Nanobody substitutions against dihydroorotate dehydrogenase

The surface that this nanobody covers on dihydroorotate dehydrogenase from Methanobacteriales is made mostly of loops, with a few residues from helices and strands. It mixes charged, polar and nonpolar side chains. The structures and binding outcomes described here all come from computation, and none is measured.

Target sequence: MILHKKIRVVDSIRVLAPMAGISDAEFCLKLIPYGFDMVTLGGYNADRETSRAGRLIAQRGRPEFDFECSELRSIINHEASRIKEMFDVMVSVNIRALEPERMVEISSIESVDVVEINAHCRQPEITEIGAGQSMLLDPEFLEDFTAEVTRRAKSEVSVKIRGNVPGADTLGVAGVLADLGVDYIHLDAMKPGEDRADLELVSLVSGVKGDSILIGNNSVRDLESARAMLAAGADAVSVARAAISGRLGFNLRELKFNSD

Starting nanobody sequence: DVQLVESGGGLVQPGGSLRLSCVASGFTFSKFDMGWVRQAPGKGLEWVSEIRTDGKTDQADSVKGRFAISRDNAKNTLYLQMNRLKPEDTAVYYCARGEEDADDDGRAGQGTQVTVSS

Numbering runs sequentially along each chain and follows no antibody scheme. Each design makes one substitution in the incumbent, the best binder so far, and is compared with it.

1. In the binder's third hypervariable loop, CDR3, Glu100 rests against target Asn218 and hydrogen-bonds to the backbone of Ser219. Does E100S improve or worsen binding? Neither; the prediction looks neutral, and the incumbent stays. Ser100 hydrogen-bonds to target Asp188 and Asn217, while binder Asp101 gains a salt bridge to target Lys160. The new polar contacts may make up for the old ones.

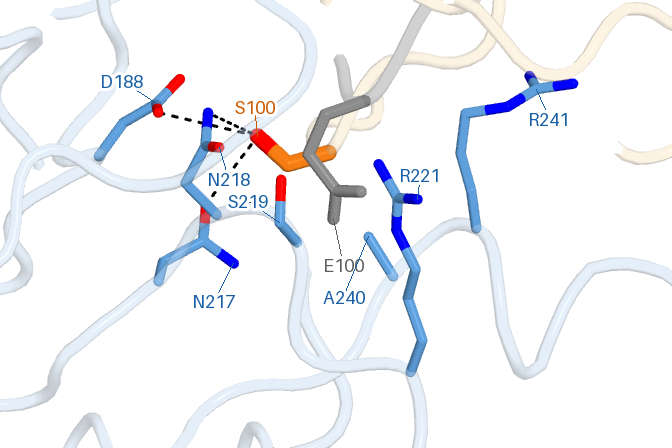
E100S is shown with the old side chain in gray, the new one in orange and target residues, including Asp188, Asn217, Asn218 and Ser219, in blue. Here and below, any dashes link polar atoms that lie close in one sampled model; the text counts only contacts that most of the models share.

2. The binder's neighboring Glu99 only grazes target Arg241. True or false: relative to the incumbent, E99K would favor binding? False; it is predicted to disfavor binding. The variant cannot be placed on the target with confidence, so its contacts offer no explanation. A positive charge may be unwelcome on a surface with so many arginines.

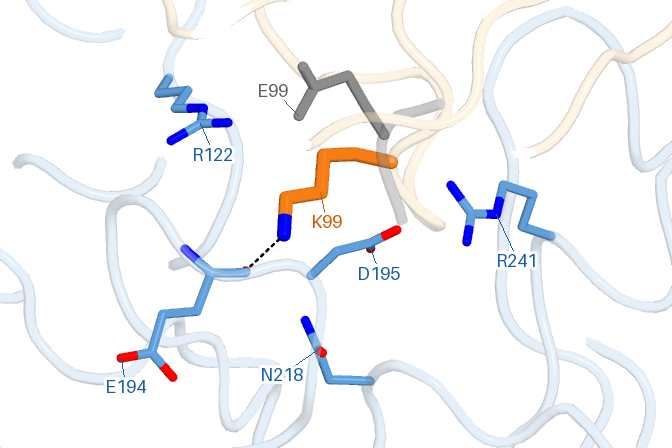
E99K is shown with target Arg122, Glu194, Asp195, Asn218 and Arg241.

3. Binder Asp58, just past CDR2, hydrogen-bonds to target Ser245 and forms a salt bridge with Arg247. Would you agree that D58W makes a better binder? Disagree; it is modelled as about equal, and Asp58 stays. Trp58 lies against target Ile244 and Ser245, and binder Trp47 trades target Ser245 for Ile22. Added packing seems to balance the lost polar bonds.

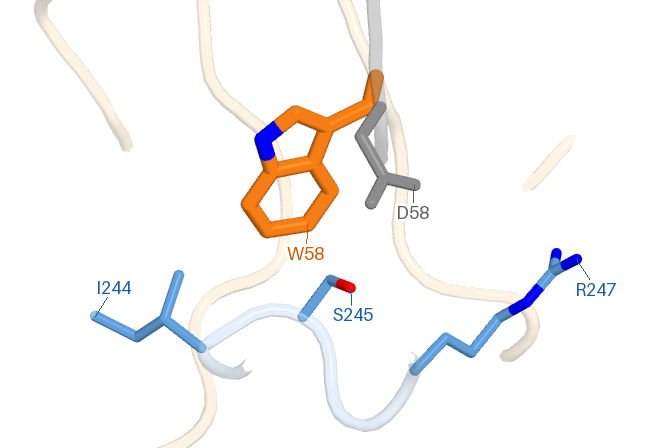
D58W is shown with target Ile244, Ser245 and Arg247.

4. Ala102, in the middle of the binder's CDR3, touches target Met19. Is there any binding benefit from A102I? Yes, a predicted benefit, and this design becomes the incumbent. Ile102 sits against Ile244 on a target helix. The larger, branched side chain probably buries more nonpolar surface than alanine's methyl group can.

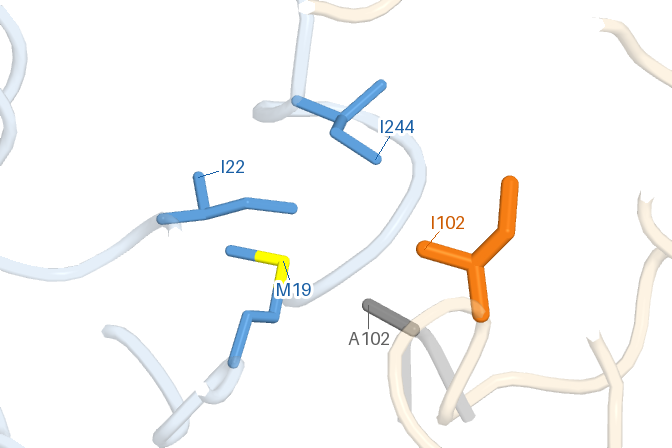
A102I is shown with target Met19, Ile22 and Ile244.

5. Binder Phe32, in CDR1, lies along the target loop formed by Gly193, Glu194 and Asp195. What would you expect F32W to do to the strength of binding, if anything? Probably strengthen it, according to the prediction, so F32W joins A102I in the incumbent. Trp32 meets the same target residues, so the contacts alone do not explain the gain. Its broader ring may cover the loop more fully.

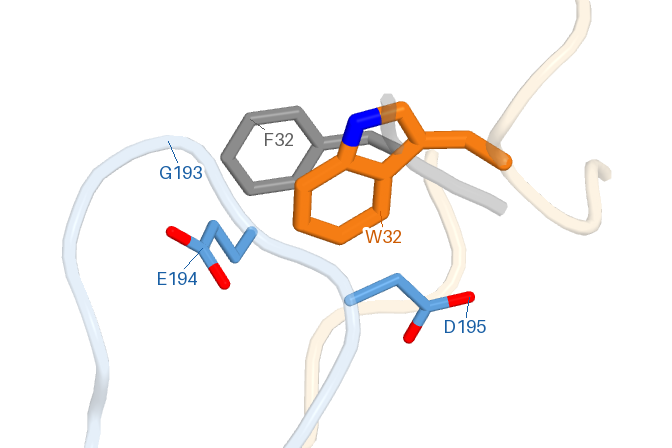
F32W is shown with target Gly193, Glu194 and Asp195.

6. Binder Asp103, in CDR3, touches target Ala20, and its backbone hydrogen-bonds to target Arg62 and Gln123. Is D103P expected to increase affinity? Yes, a large increase is expected, and the incumbent now carries F32W/A102I/D103P. Pro103 nestles among target Met19, Ile22 and Ile244. Binder Glu100 gains a salt bridge and a backbone-to-backbone hydrogen bond with target Arg241, while binder Asp101 and Asp104 give up salt bridges to target Arg162. Proline's compact ring likely suits the hydrophobic patch, and its restricted backbone may hold the loop in a favorable shape.

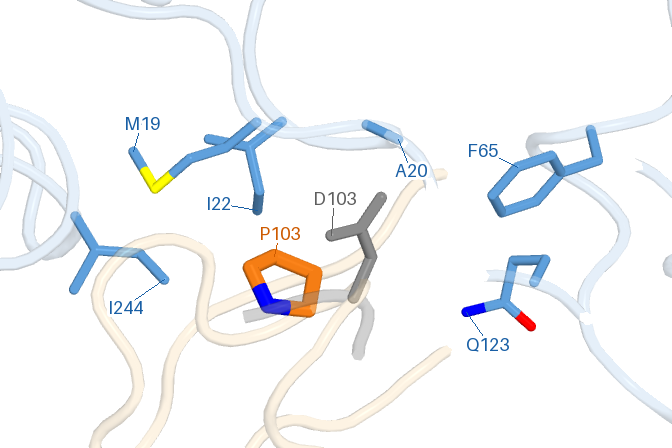
D103P is shown with target Met19, Ala20, Ile22, Phe65, Gln123 and Ile244.

7. Binder Glu100 now hydrogen-bonds to target Asn217 and the backbones of Ser219 and Ala240, besides pairing with Arg241. Does E100Q improve or worsen binding? It worsens predicted binding greatly. The binder shifts, Gln100 turns to target Met190 and the backbones of Lys191 and Glu194, and binder Ile102 leaves target Ile244. Glutamine is nearly the size of glutamate, which suggests that the charge matters in this incumbent.

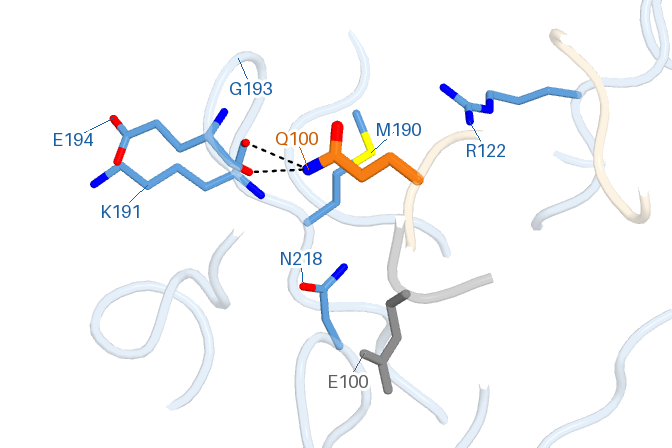
E100Q is shown with target Arg122, Met190, Lys191 and Glu194, the old binder laid onto the new pose.

8. Near the end of CDR3, binder Arg107 forms a salt bridge with target Glu64. It also lies against target Arg62, despite their like charges, and bonds to it through its own backbone. True or false: R107H would favor binding? False; it is predicted to disfavor binding strongly. His107 loses those contacts and merely brushes target Arg122. Histidine, shorter and mostly uncharged, probably cannot replace arginine as a partner for the glutamate.

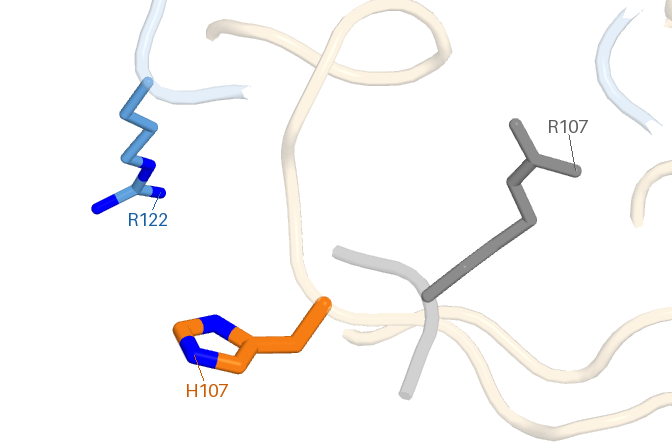
R107H is shown with target Arg122, the old binder laid onto the new pose.

9. Binder Pro103 sits among target Met19, Ile22 and Ile244. Would you agree that P103Y makes a better binder? Disagree; its modelled binding is far worse. Of these target residues Tyr103 keeps only Ile22, though its backbone bonds to Arg62. Binder Glu100 also loses its backbone-to-backbone bond with target Arg241. Like aspartate, tyrosine lacks proline's compact shape and backbone constraint, which may be what this position needs.

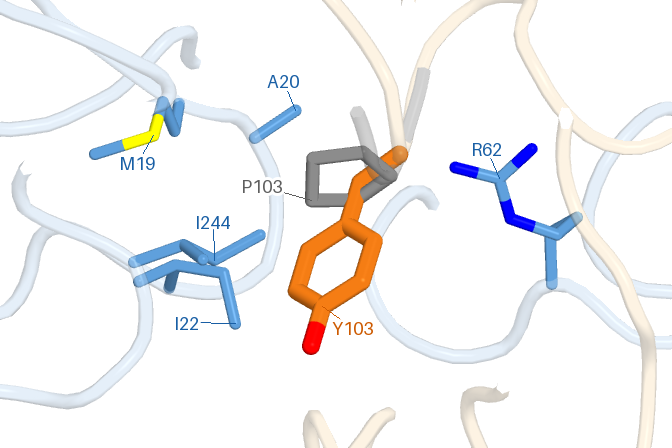
P103Y is shown with target Met19, Ala20, Ile22, Arg62 and Ile244.

10. Binder Asp33, in CDR1, forms a salt bridge with target Arg221 but lies near the like charge of target Asp195. Is there any binding benefit from D33R? None; it is a large predicted liability. Arg33 pairs with Asp195 but comes close to target Arg221 and Arg241, and binder Glu100 loses contact with target Asn217. Relieving one repulsion apparently creates costlier ones.

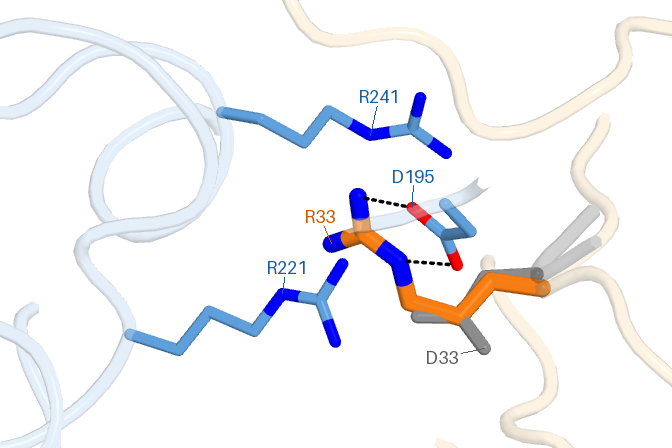
D33R is shown with target Asp195, Arg221 and Arg241.

11. Binder Glu100 links target Asn217, Ser219, Ala240 and Arg241. What would you expect E100N to do to the strength of binding? Probably weaken it, and by a wide computed margin. The binder moves, Asn100 is left with a hydrogen bond to target Asn218, and binder Ile102 comes away from target Arg241 and Ile244. A shorter, neutral side chain seems unable to hold the network together.

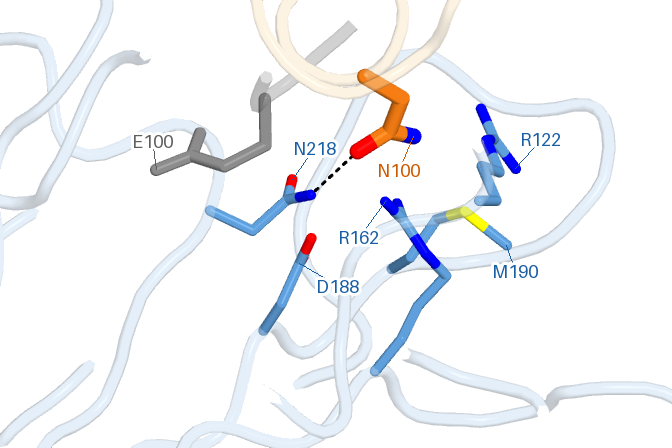
E100N is shown with target Arg122, Arg162, Asp188, Met190 and Asn218, the old binder laid onto the new pose.

12. Binder Asp104, in CDR3, forms a salt bridge with target Arg62 and a hydrogen bond with Gln123, and its backbone bonds to both. Is D104G expected to increase affinity? No; a large decrease is expected. Gly104 makes no lasting contact with the target, and binder Glu100 loses its bonds to target Asn217 and Ala240. Beyond removing the carboxylate, glycine may let the whole loop loosen.

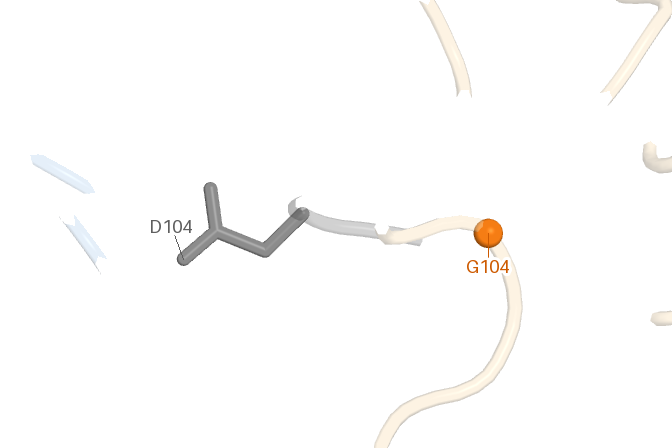
D104G is shown with the old binder laid onto the new pose and no target residue near enough to draw.

13. Binder Glu100 reaches target Asn217 and Ala240 while pairing its charge with Arg241. Does E100D improve or worsen binding? It worsens it sharply in the prediction. Asp100 keeps contact with target Asn218 and the backbones of Ser219 and Arg241, but loses Asn217, Ala240 and the salt bridge. Charge alone appears insufficient when the side chain is one methylene shorter.

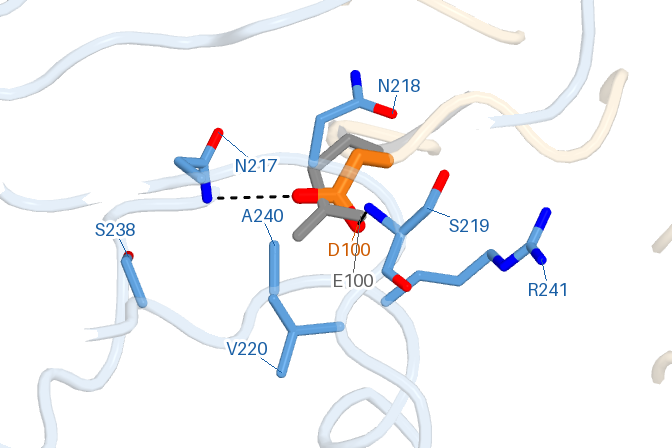
E100D is shown with target Asn217, Asn218, Ser219, Ala240 and Arg241.

14. Binder Glu100 sits among the target's hydrogen-bond donors, beside the positive Arg241. True or false: E100K would favor binding? False; computed binding is much poorer. Lys100 finds no stable partner, the binder changes position, and its Pro103 loses target Ile22. A site that suits a carboxylate probably repels lysine's positive tip.

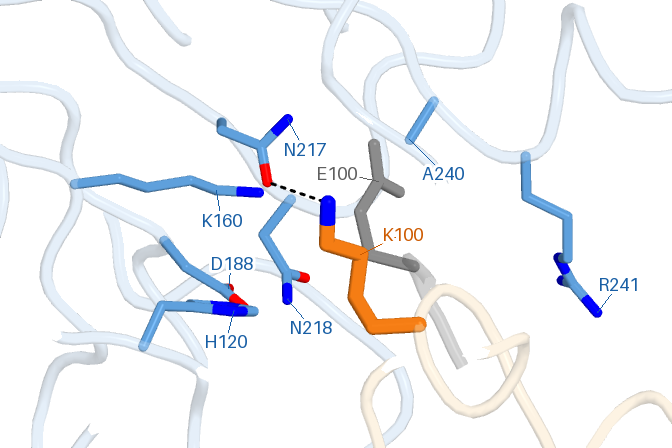
E100K is shown with target His120, Lys160, Asp188, Asn217 and Arg241.

15. Binder Asp101, in CDR3, leans on target Met19. Would you agree that D101N makes a better binder? Disagree; it is predicted to bind worse. Asn101 touches target His120 and hydrogen-bonds to Lys160 and Asp188, but binder Glu100 loses its salt bridge to target Arg241. The local gains may come at the expense of a more valuable contact next door.

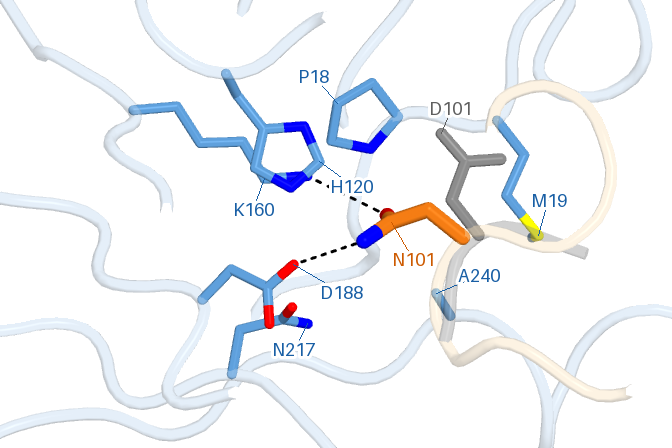
D101N is shown with target Met19, His120, Lys160 and Asp188.

16. Binder Glu99 makes only glancing contact with target Arg122 and Arg241. Is there any binding benefit from E99Q? None; it is modelled as a serious liability. Gln99 still skims Arg241, but the binder shifts and its Glu100 loses bonds to target Asn217 and Ala240. Direct contacts at position 99 explain little. Since lysine also fares worse here, the negative charge may help from a distance or support the loop's shape.

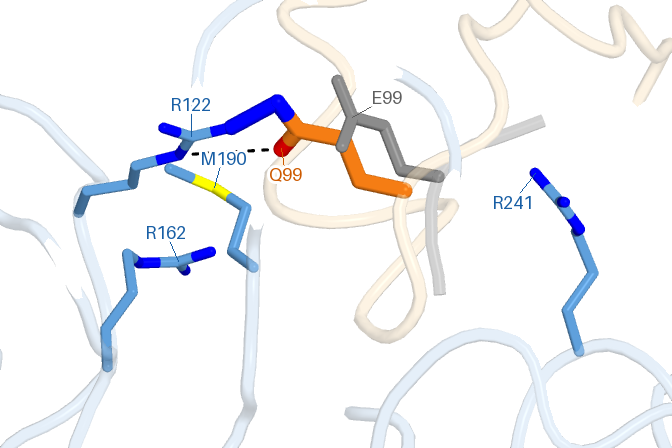
E99Q is shown with target Arg122, Arg162, Met190 and Arg241.

The best design overall is F32W/A102I/D103P. It is predicted to bind far better than the starting nanobody, and its interface is modelled with confidence.

Final sequence: DVQLVESGGGLVQPGGSLRLSCVASGFTFSKWDMGWVRQAPGKGLEWVSEIRTDGKTDQADSVKGRFAISRDNAKNTLYLQMNRLKPEDTAVYYCARGEEDIPDDGRAGQGTQVTVSS

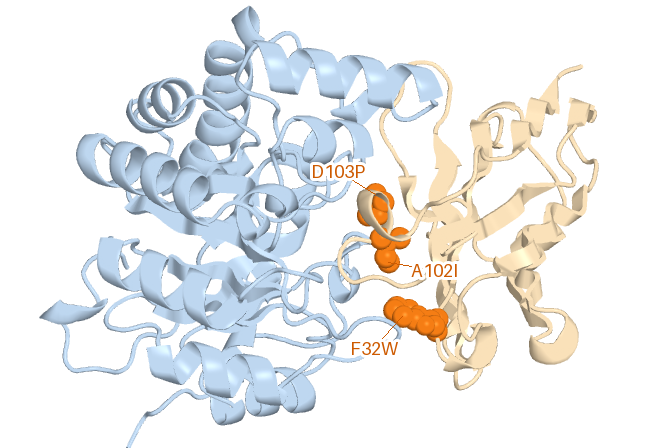
The whole final complex is shown with the target in pale blue, the binder in pale orange and the side chains that differ from the start as orange spheres.

Against this target, the predictions favor a CDR3 with a small hydrophobic center flanked by acidic residues. Binder Ile102 and Pro103 cover the target patch of Met19, Ile22 and Ile244, with proline bringing the largest gain. Once that center is in place, position 100 appears to need both the length and the charge of glutamate to engage target Asn217, Ala240 and Arg241. Serine is tolerated there in the starting design but is untested in the later ones.

The predictions also favor binder Asp104 against target Arg62 and Gln123, binder Arg107 against target Glu64, and tryptophan's broad ring at position 32 over the target loop from Gly193 to Asp195. Binder position 58 accepts aspartate or tryptophan, at least in the starting design. The changes to avoid are positive charges at binder positions 33, 99 and 100, neutral amides at 99 to 101, aspartate at 100, tyrosine at 103, glycine at 104 and histidine at 107.